Antibody edits on a helical surface of a Pseudomonas DUF4325 protein

The antibody Fv covers a mostly helical surface of its target, a DUF4325 domain-containing protein from Pseudomonas. This surface includes the C-terminal helix, where basic side chains give way to leucine and alanines, and part of a neighboring helix. All structures and outcomes here come from computation, and none has been measured in an experiment.

Target sequence: MEAYTFRHTDLASRTLASRERSSLYKLLSDQDQVVIDLGDVASISESFADELFGVLVLEQGFDFVVNHVKIVNAADDVLRSIAIAMKRRRALAAA

Starting antibody: VH: QVQLQQSGPRLVRPSQTLSLTCAISGDSISTTDSIWSWIRQSPSRGLEWLGRTYYFSEWQNDYAVSVKSRITVNPDTSRNQFTLQLNSVTPEDTALYYCARVSFLDDSGDLPFNWYWGQGTLVTVSS VL: QSALTQPASVSGSPGQSITISCTGTSSDIGLNNSVNWYQQHPDKAPKVLLYEVSKRPSGVSSRFSGSKSGNTASLTISGLQAEDQADYHCSSRANSNTRVFGGGTKLTVL

The two are predicted to dock like this:
């Protein structure tokens, strides 16, 4: 399984996040899991994390995303930002 | 402990604006791990979700379609409270009104969410 | 009327199991897992029993379980006790990023 990369060091654009989400949906239509390698990512904005990972949770559900989207090599603060975005959308679905 | 304390009038005349306040103690309304909601309950309609406010990068709102044209939910960060305004009320807006909070970053392995409810405010809309 | 359909009432005897249904559209129930169940005793605010169809918050008895099949979510209460006599509500996330409730079910323990 080949790992997916965003080819950016700093992830900040909602427009980029939306395009990358569309690419992930294409991959998920062809395969059961996607591996995202964040090893080259130094920073992620709250808005990017929400537009990509948050919206995935909104549209597919929290359990789907955690079971089908695997993140590898992420820095701790990047992973924390992603987790927060996912938890926020999960909470909105429960509120 | 976090507590939600409601206040507001019990009687509102038709065509006026219903205004309720939910004051928060034990935490800040500005926290980014919480969603602040209004829900009402009547014998004829049961529970009805009305709307919410939350701070995800900026303040955001979602409103039920049935009341979207008449409702505003506002945070008041200086008083650590949030409000419900429902315009142009009719007797069909008579209900027990609750404010509620869902918080989600204070992690125990057993519960991803904490749910909090205000004590409820019975509002009668009558001439 | 309520977006989600629940029976108006159910009853059971102590020790029995009962099931309360919550039926909606495919968008409100069938295709999403954001179903909550609430218990409400008289003159009290609702209390969350289950979230995300079947997940129990800490402190909620394992006698309460949830499932979903098609457009119907179900709450099952096993080992029925007198204290279970209450109103039970379901809710789910609607397509417009809002929440909708069922009409409620009054459980009587005989």
């Amino acid at each position: 399984m080949e790992a997916y990369t965003f080819r950016h060091t700093d992830l900040a654009s909602r427009t980029l996040a939306s395009r990358e989400r569309s690419s992930l949906y294409k991959l998920l239509s062809d395969q059961d899991q996607v591996v995202i390698d964040l090893g080259d990512v130094a920073s992620i904005s709250e808005s990017f994390a929400d537009e990509l990972f948050g919206v995935l949770v909104l549209e597919q559900g929290f359990d789907f995303v955690v079971n089908h989207v695997k993140i590898v090599n992420a820095a701790d603060d990047v992973l924390r930002s992603i987790a927060i975005a996912m938890k926020r959308r999960r909470a909105l679905a429960a509120a | 402990q976090v507590q939600l304390q409601q206040s507001g009038p019990r009687l509102v005349r038709p065509s006026q604006t219903l205004s309720l306040t939910c004051a928060i103690s034990g935490d800040s309304i500005s926290t980014t791990d919480s969603i602040w909601s209004w829900i009402r309950q009547s014998p004829s309609r049961g529970l009805e979700w009305l709307g919410r406010t939350y701070y995800f990068s900026e303040w955001q709102n979602d409103y039920a379609v049935s009341v979207k044209s008449r409702i505003t939910v506002n945070p008041d960060t200086s008083r650590n409270q949030f409000t419900l305004q429902l315009n142009s009320v009719t007797p069909e807006d008579t209900a027990l009104y609750y404010c509620a909070r869902v918080s989600f970053l204070d992690d125990s392995g057993d519960l991803p969410f904490n749910w909090y409810w205000g004590q409820g405010t019975l509002v009668t809309v009558s001439s | 009327q309520s977006a989600l359909t629940q029976p108006a009432s159910v009853s059971g005897s102590p020790g029995q199991s009962i099931t309360i249904s919550c039926t909606g559209t495919s968008s409100d129930i069938g295709l999403n897992n954001s179903v909550n169940w609430y218990q409400q005793h008289p003159d009290k605010a609702p209390k969350v029993l289950l979230y995300e169809v079947s997940k129990r918050p800490s402190g909620v008895s394992s006698r309460f379980s949830g499932s979903k099949s098609g457009n119907t979510a179900s709450l099952t209460i096993s080992g029925l006790q007198a204290e279970d006599q209450a109103d039970y509500h379901c809710s789910s996330r609607a397509n417009s990023n809002t929440r909708v409730f069922g009409g409620g079910t009054k459980l009587t323990v005989l």

H: and L: mark heavy- and light-chain residues, numbered sequentially along each chain, while target residues have no prefix. Each design is made from and compared with the reference, the best design so far.

The first design combines H:F56M, H:F113P and L:S96R, and is expected to help. In CDR-H2, H:Phe56 lies against Arg88 and Leu92, whereas the flexible methionine keeps Arg88 and reaches Glu46 and Asp50. The neighboring H:Ser57 gains a backbone hydrogen bond to Glu46. In CDR-L3, L:Arg96 newly touches Leu58 and forms a salt bridge with Glu59, while in CDR-H3 the proline gives up Arg90, Ala91 and Ala94. All three edits enter the reference, their separate effects unresolved.

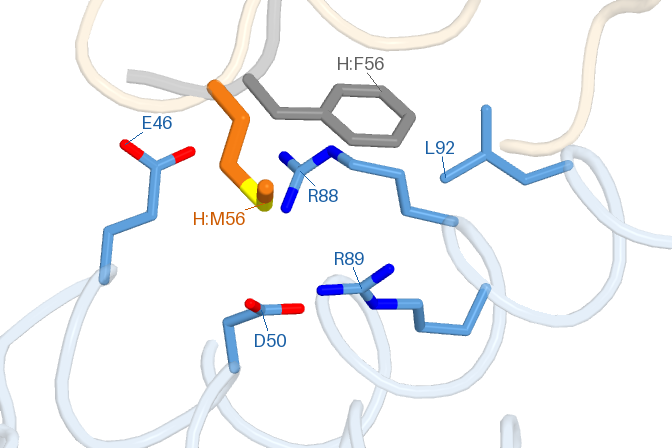
H:F56M is shown with the old side chain gray, the new one orange, and target residues including Glu46, Asp50, Arg88 and Leu92 blue. These views use one predicted model apiece and draw its polar contacts as dashes; the text goes by what most predictions agree on, which may be fewer bonds.

Together, H:S57Y, L:R96M and L:R99L are expected to make little difference. H:Tyr57 adds a hydrogen bond to Arg14, but CDR-L3 loses the Glu59 salt bridge and the bond from L:Arg99 to the Ala93 backbone. Gains and losses may cancel, and the reference stays.

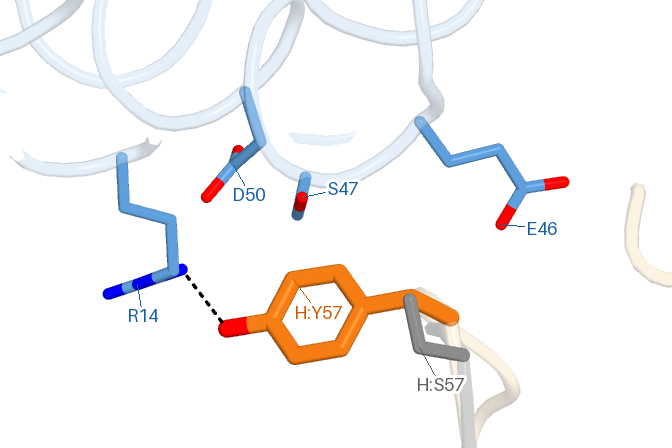
H:S57Y is shown with Arg14, Glu46, Ser47 and Asp50.

The set H:I35M, H:S37M and L:S34Y is expected to hurt badly. In CDR-L1, the tyrosine extends beyond serine's Ala93 contact to bond with the Val57 backbone. In CDR-H1, H:Met35 retains Ala91, Leu92 and Ala95, and H:Met37 also meets Ala95. The longer side chains may crowd the target's tip, since H:Met56 loses Glu46 and Asp50.

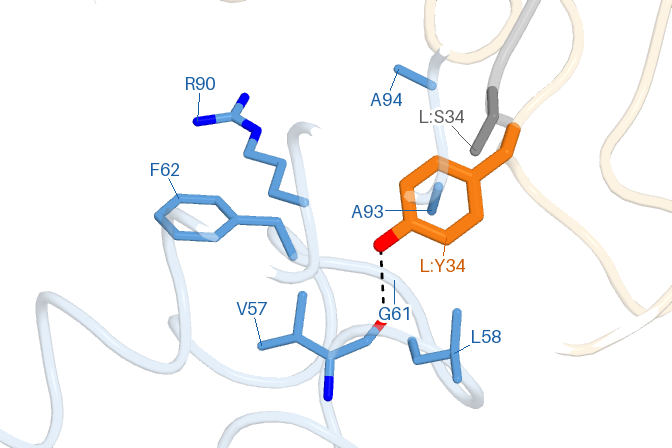
L:S34Y is shown with Val57, Leu58, Gly61 and Ala93.

On its own, L:E52Y is expected to hurt severely. L:Glu52, in CDR-L2, forms a salt bridge with Arg90, and with tyrosine there the complex has no reliable predicted arrangement. An acid that reaches Arg90 appears valuable, despite the nearby negative charge of Asp63.

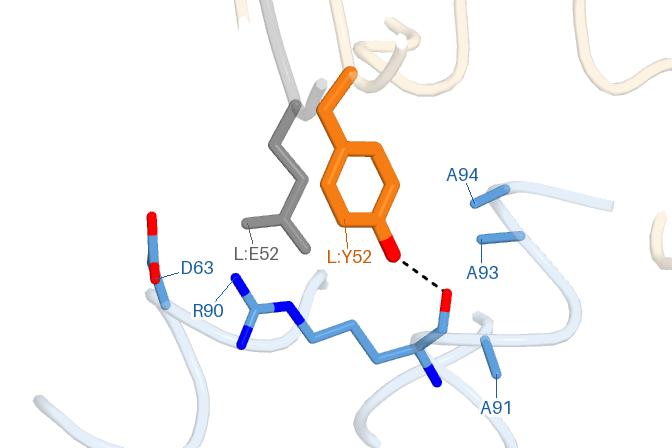
L:E52Y is shown with Asp63, Arg90 and Ala94.

Little change is expected from H:S37G, H:M56E and L:Y51V. H:Glu56 forms a salt bridge with Arg88 but sits near Glu46 and Asp50, so repulsion may offset attraction. The other edits remove only faint contacts with Ala95 and Arg90. None is kept.

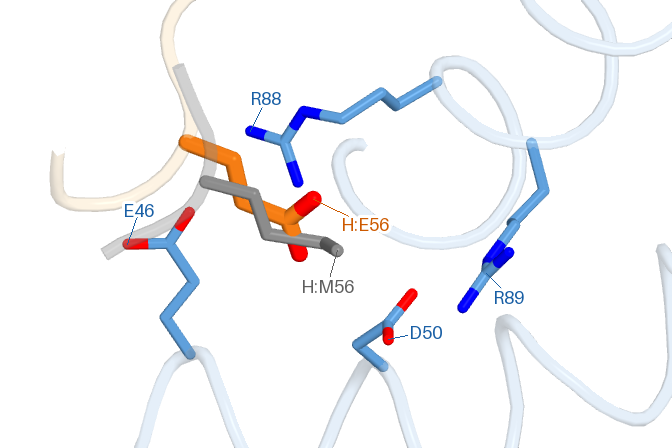
H:M56E is shown with Glu46, Asp50 and Arg88.

A design with H:M56L, H:S57D and H:V102H is expected to be neutral. Leucine keeps methionine's partners, suggesting that another aliphatic side chain can serve. H:Asp57 trades hydrogen bonding with Glu46 for a salt bridge to Arg14, and in CDR-H3, H:His102 touches Ala91 where valine touches Ala95. The reference stands.

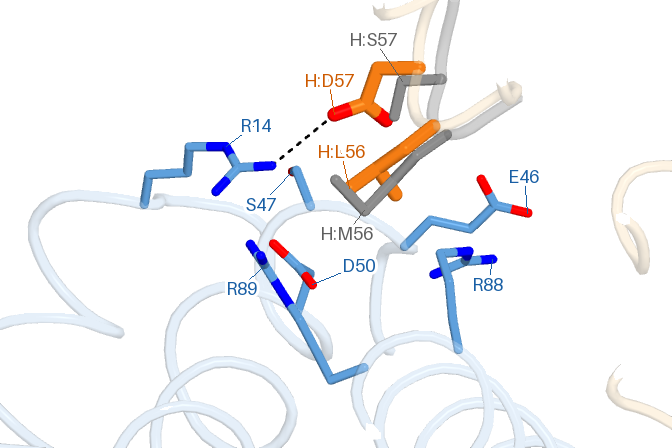
H:M56L and H:S57D are shown with Arg14, Glu46, Asp50 and Arg88.

Tried alone, L:S34Y is expected neither to help nor to hurt. Tyrosine keeps Ala93, adds Gly61 and bonds to the Val57 and Phe62 backbones, yet these extra contacts bring no net gain. The earlier setback with this edit therefore probably involves the CDR-H1 methionines.

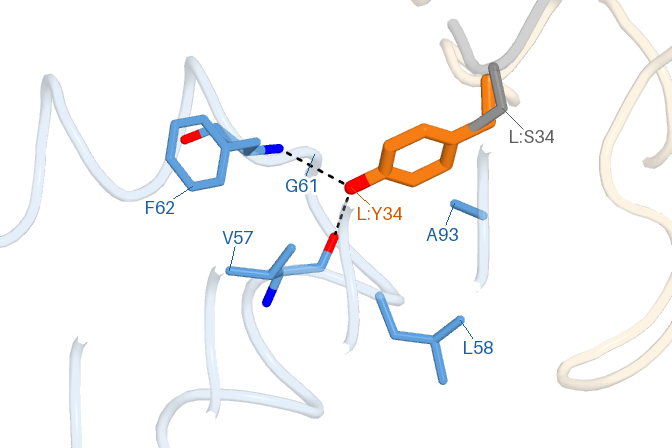
L:S34Y is shown with Val57, Gly61, Phe62 and Ala93.

The CDR-H3 edit H:D106Y is expected to hurt greatly. The aspartate has no stable target contact, and tyrosine only grazes Ile84. H:Leu105 loses Ile84 and H:Tyr54 loses Arg88. Direct contacts explain little here, though the aspartate might support the loop's shape.

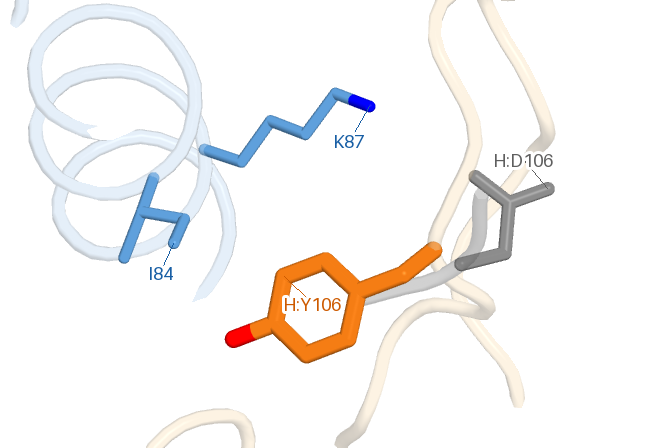
H:D106Y is shown with Ile84 and Lys87.

Combining H:I35D, H:D106E and H:W115Y is expected to hurt sharply. The antibody can no longer be placed on the target with confidence, so its new contacts are unknown. Putting a charge where H:Ile35 meets nonpolar Ala91, Leu92 and Ala95 is a plausible cause, but the CDR-H3 edits may contribute.

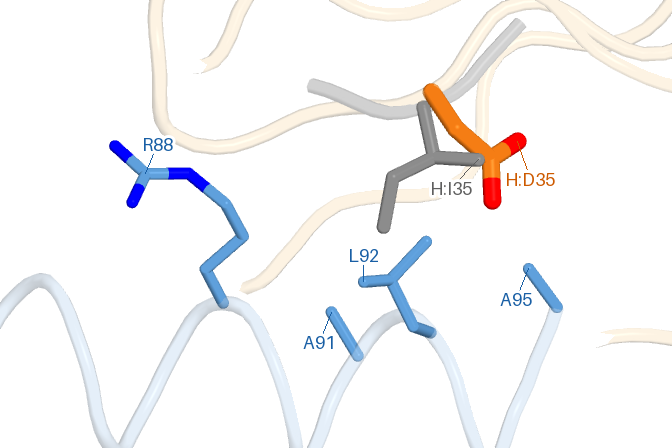
H:I35D, laid onto the reference pose, is shown with Ala91, Leu92 and Ala95.

With L:R93M, the expected effect is negligible. This CDR-L3 arginine bonds to the Leu58 backbone, whereas methionine simply rests against Leu58 and Ala93. Heavy-chain contacts also shift, with H:Asp33 gaining a salt bridge to Lys87, which may compensate. The edit is not retained.

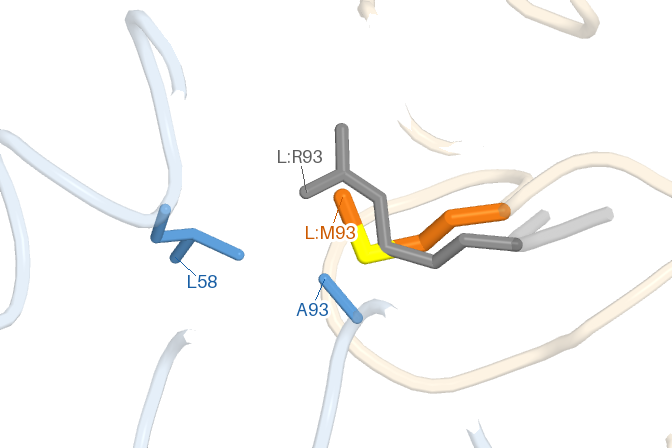
L:R93M is shown with Leu58 and Ala93.

The reversion H:M56F is expected to hurt a great deal. The ring returns to Arg88 and Leu92, leaving Glu46 and Asp50, and H:Ser57 loses its backbone bond to Glu46. This isolates methionine's contribution and suggests that a rigid ring keeps CDR-H2 from settling against the Glu46 region.

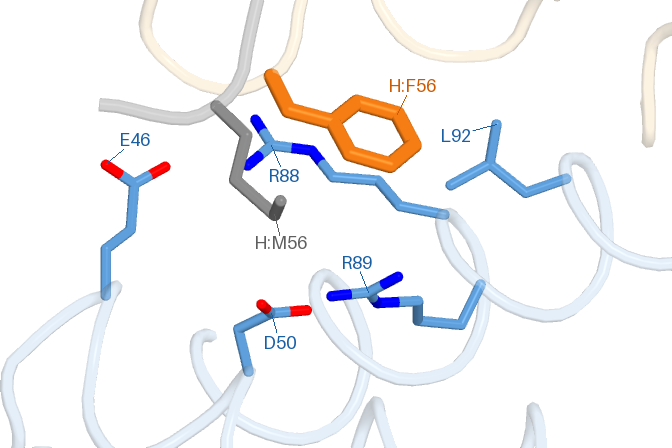
H:M56F is shown with Glu46, Asp50, Arg88 and Leu92.

The reversion H:P113F is expected to help. Proline makes no lasting contact, while phenylalanine covers Arg90, Ala91 and Ala94, and H:Pro112 regains Arg90. The small alanines probably leave room for a broad ring against the helix. This design becomes the reference, showing that a favorable group of edits can conceal a costly one.

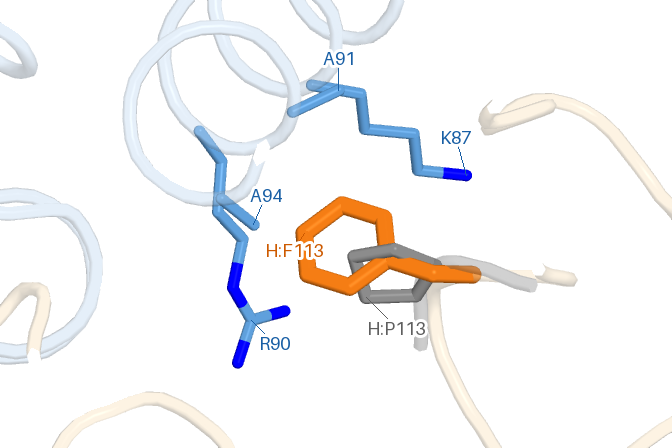
H:P113F is shown with Arg90, Ala91 and Ala94.

No clear shift is expected from H:M56A, H:S57R and H:F104Y. Alanine keeps only Arg88, while H:Arg57 touches Glu46 and bonds to Ser47, perhaps making up the loss. H:Tyr104 meets Lys87, Arg88 and Ala91 just as phenylalanine does. The reference is unchanged.

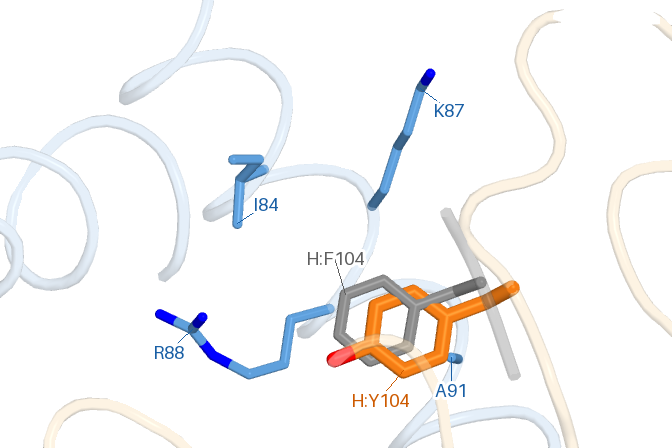
H:F104Y is shown with Lys87, Arg88 and Ala91.

Taken together, H:S57T, H:W115F and L:E52D are expected to hurt heavily. Threonine loses serine's hydrogen bonds to Glu46, H:Phe115 loses a faint Ala94 contact, and L:Asp52 no longer forms the Arg90 salt bridge. Aspartate may be too short despite its matching charge, although no edit is isolated.

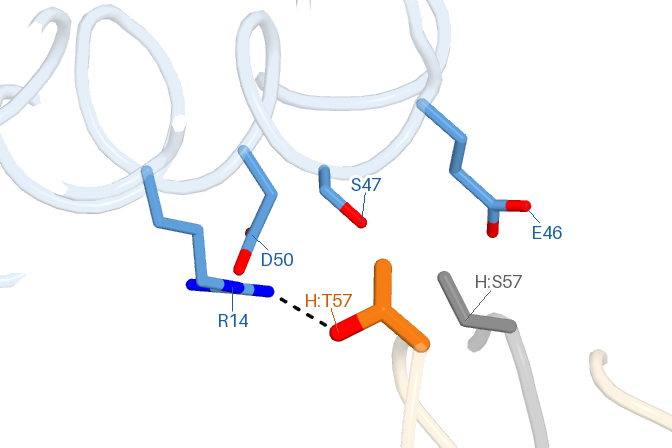
H:S57T is shown with Arg14, Glu46 and Ser47.

The combination of H:M56F, H:F113M and L:N95G is expected to hurt substantially. H:Phe56 again abandons Glu46 and Asp50, and H:Met113 keeps the alanines but loses Arg90. Neither residue at L:95 has a steady target contact. Given its effect alone, H:F56M probably explains much of the decline.

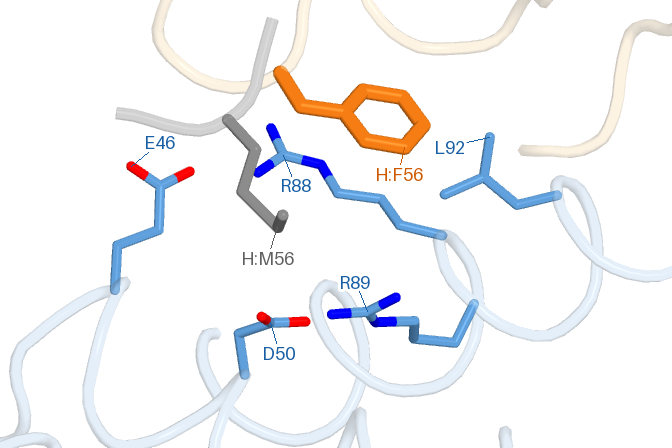
H:M56F is shown with Glu46, Asp50, Arg88 and Leu92.

Jointly, H:S57D, L:S34F and L:R99L are expected to help. H:Asp57 keeps the backbone bond to Glu46 despite their like charges and adds hydrogen bonds to Ser47. L:Phe34 reaches beyond Ala93 to Val57, Leu58 and Arg90, spanning both helices. L:Leu99 loses the bond to Ala93 but stays against Ala95. Broader nonpolar contact and new hydrogen bonds may both contribute, and all three edits enter the reference.

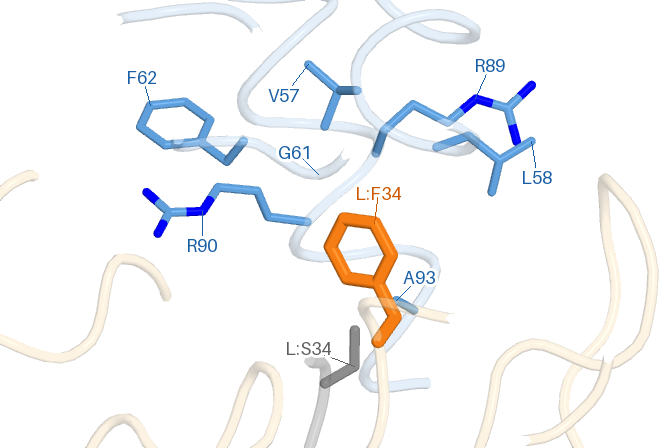
L:S34F is shown with Val57, Leu58, Arg90 and Ala93.

A design carrying H:I35T, L:Y51E and L:K55R is expected to hurt. The smaller, polar threonine loses Ala91 and only brushes Leu92 and Ala95. The framework edit at L:51 removes a slight Arg90 contact, and L:Arg55 loses lysine's salt bridge to Asp63 while remaining near the positive Arg90. Any of these losses could matter, and the edits are dropped.

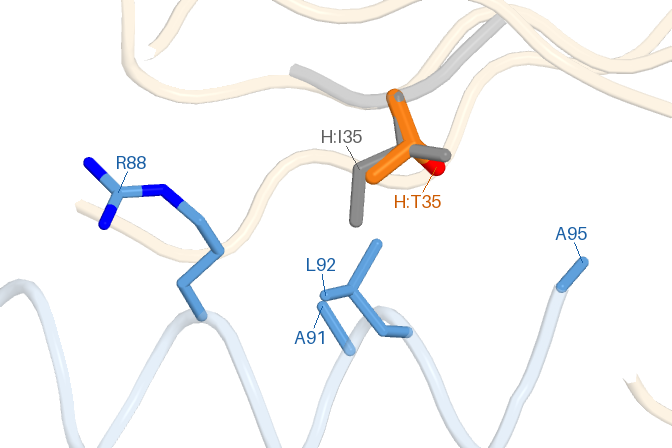
H:I35T is shown with Ala91, Leu92 and Ala95.

The best design overall carries H:F56M, H:S57D, L:S34F, L:S96R and L:R99L. Relative to the start, these edits are expected to help greatly, and the interface is predicted with confidence.

Final antibody: VH: QVQLQQSGPRLVRPSQTLSLTCAISGDSISTTDSIWSWIRQSPSRGLEWLGRTYYMDEWQNDYAVSVKSRITVNPDTSRNQFTLQLNSVTPEDTALYYCARVSFLDDSGDLPFNWYWGQGTLVTVSS VL: QSALTQPASVSGSPGQSITISCTGTSSDIGLNNFVNWYQQHPDKAPKVLLYEVSKRPSGVSSRFSGSKSGNTASLTISGLQAEDQADYHCSSRANRNTLVFGGGTKLTVL

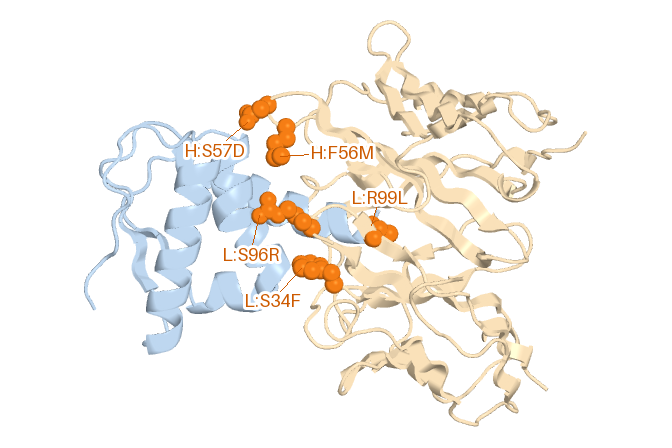
The final complex is shown with the target pale blue, the binder pale orange, and side chains that differ from the start as orange spheres.

The predictions favor a binder that lines the target's C-terminal helix with nonpolar side chains: isoleucine at H:35 and aromatic rings at H:104 and H:113, the last supported by a single edit. They favor methionine at H:56, reaching from Arg88 toward Glu46 and Asp50, though leucine, glutamate and alanine are tolerated alongside other edits. On the light chain, they favor glutamate at L:52 for Arg90 and, less certainly, lysine at L:55 for Asp63. H:Asp57, L:Phe34 and L:Leu99 are supported only as a group, and L:Arg96, which ends up paired with Glu51, is never tested alone. The predictions argue against phenylalanine at H:56, proline at H:113 and tyrosine at L:52 or H:106, and more tentatively against a shorter acid at L:52, polar residues at H:35 and paired methionines in CDR-H1.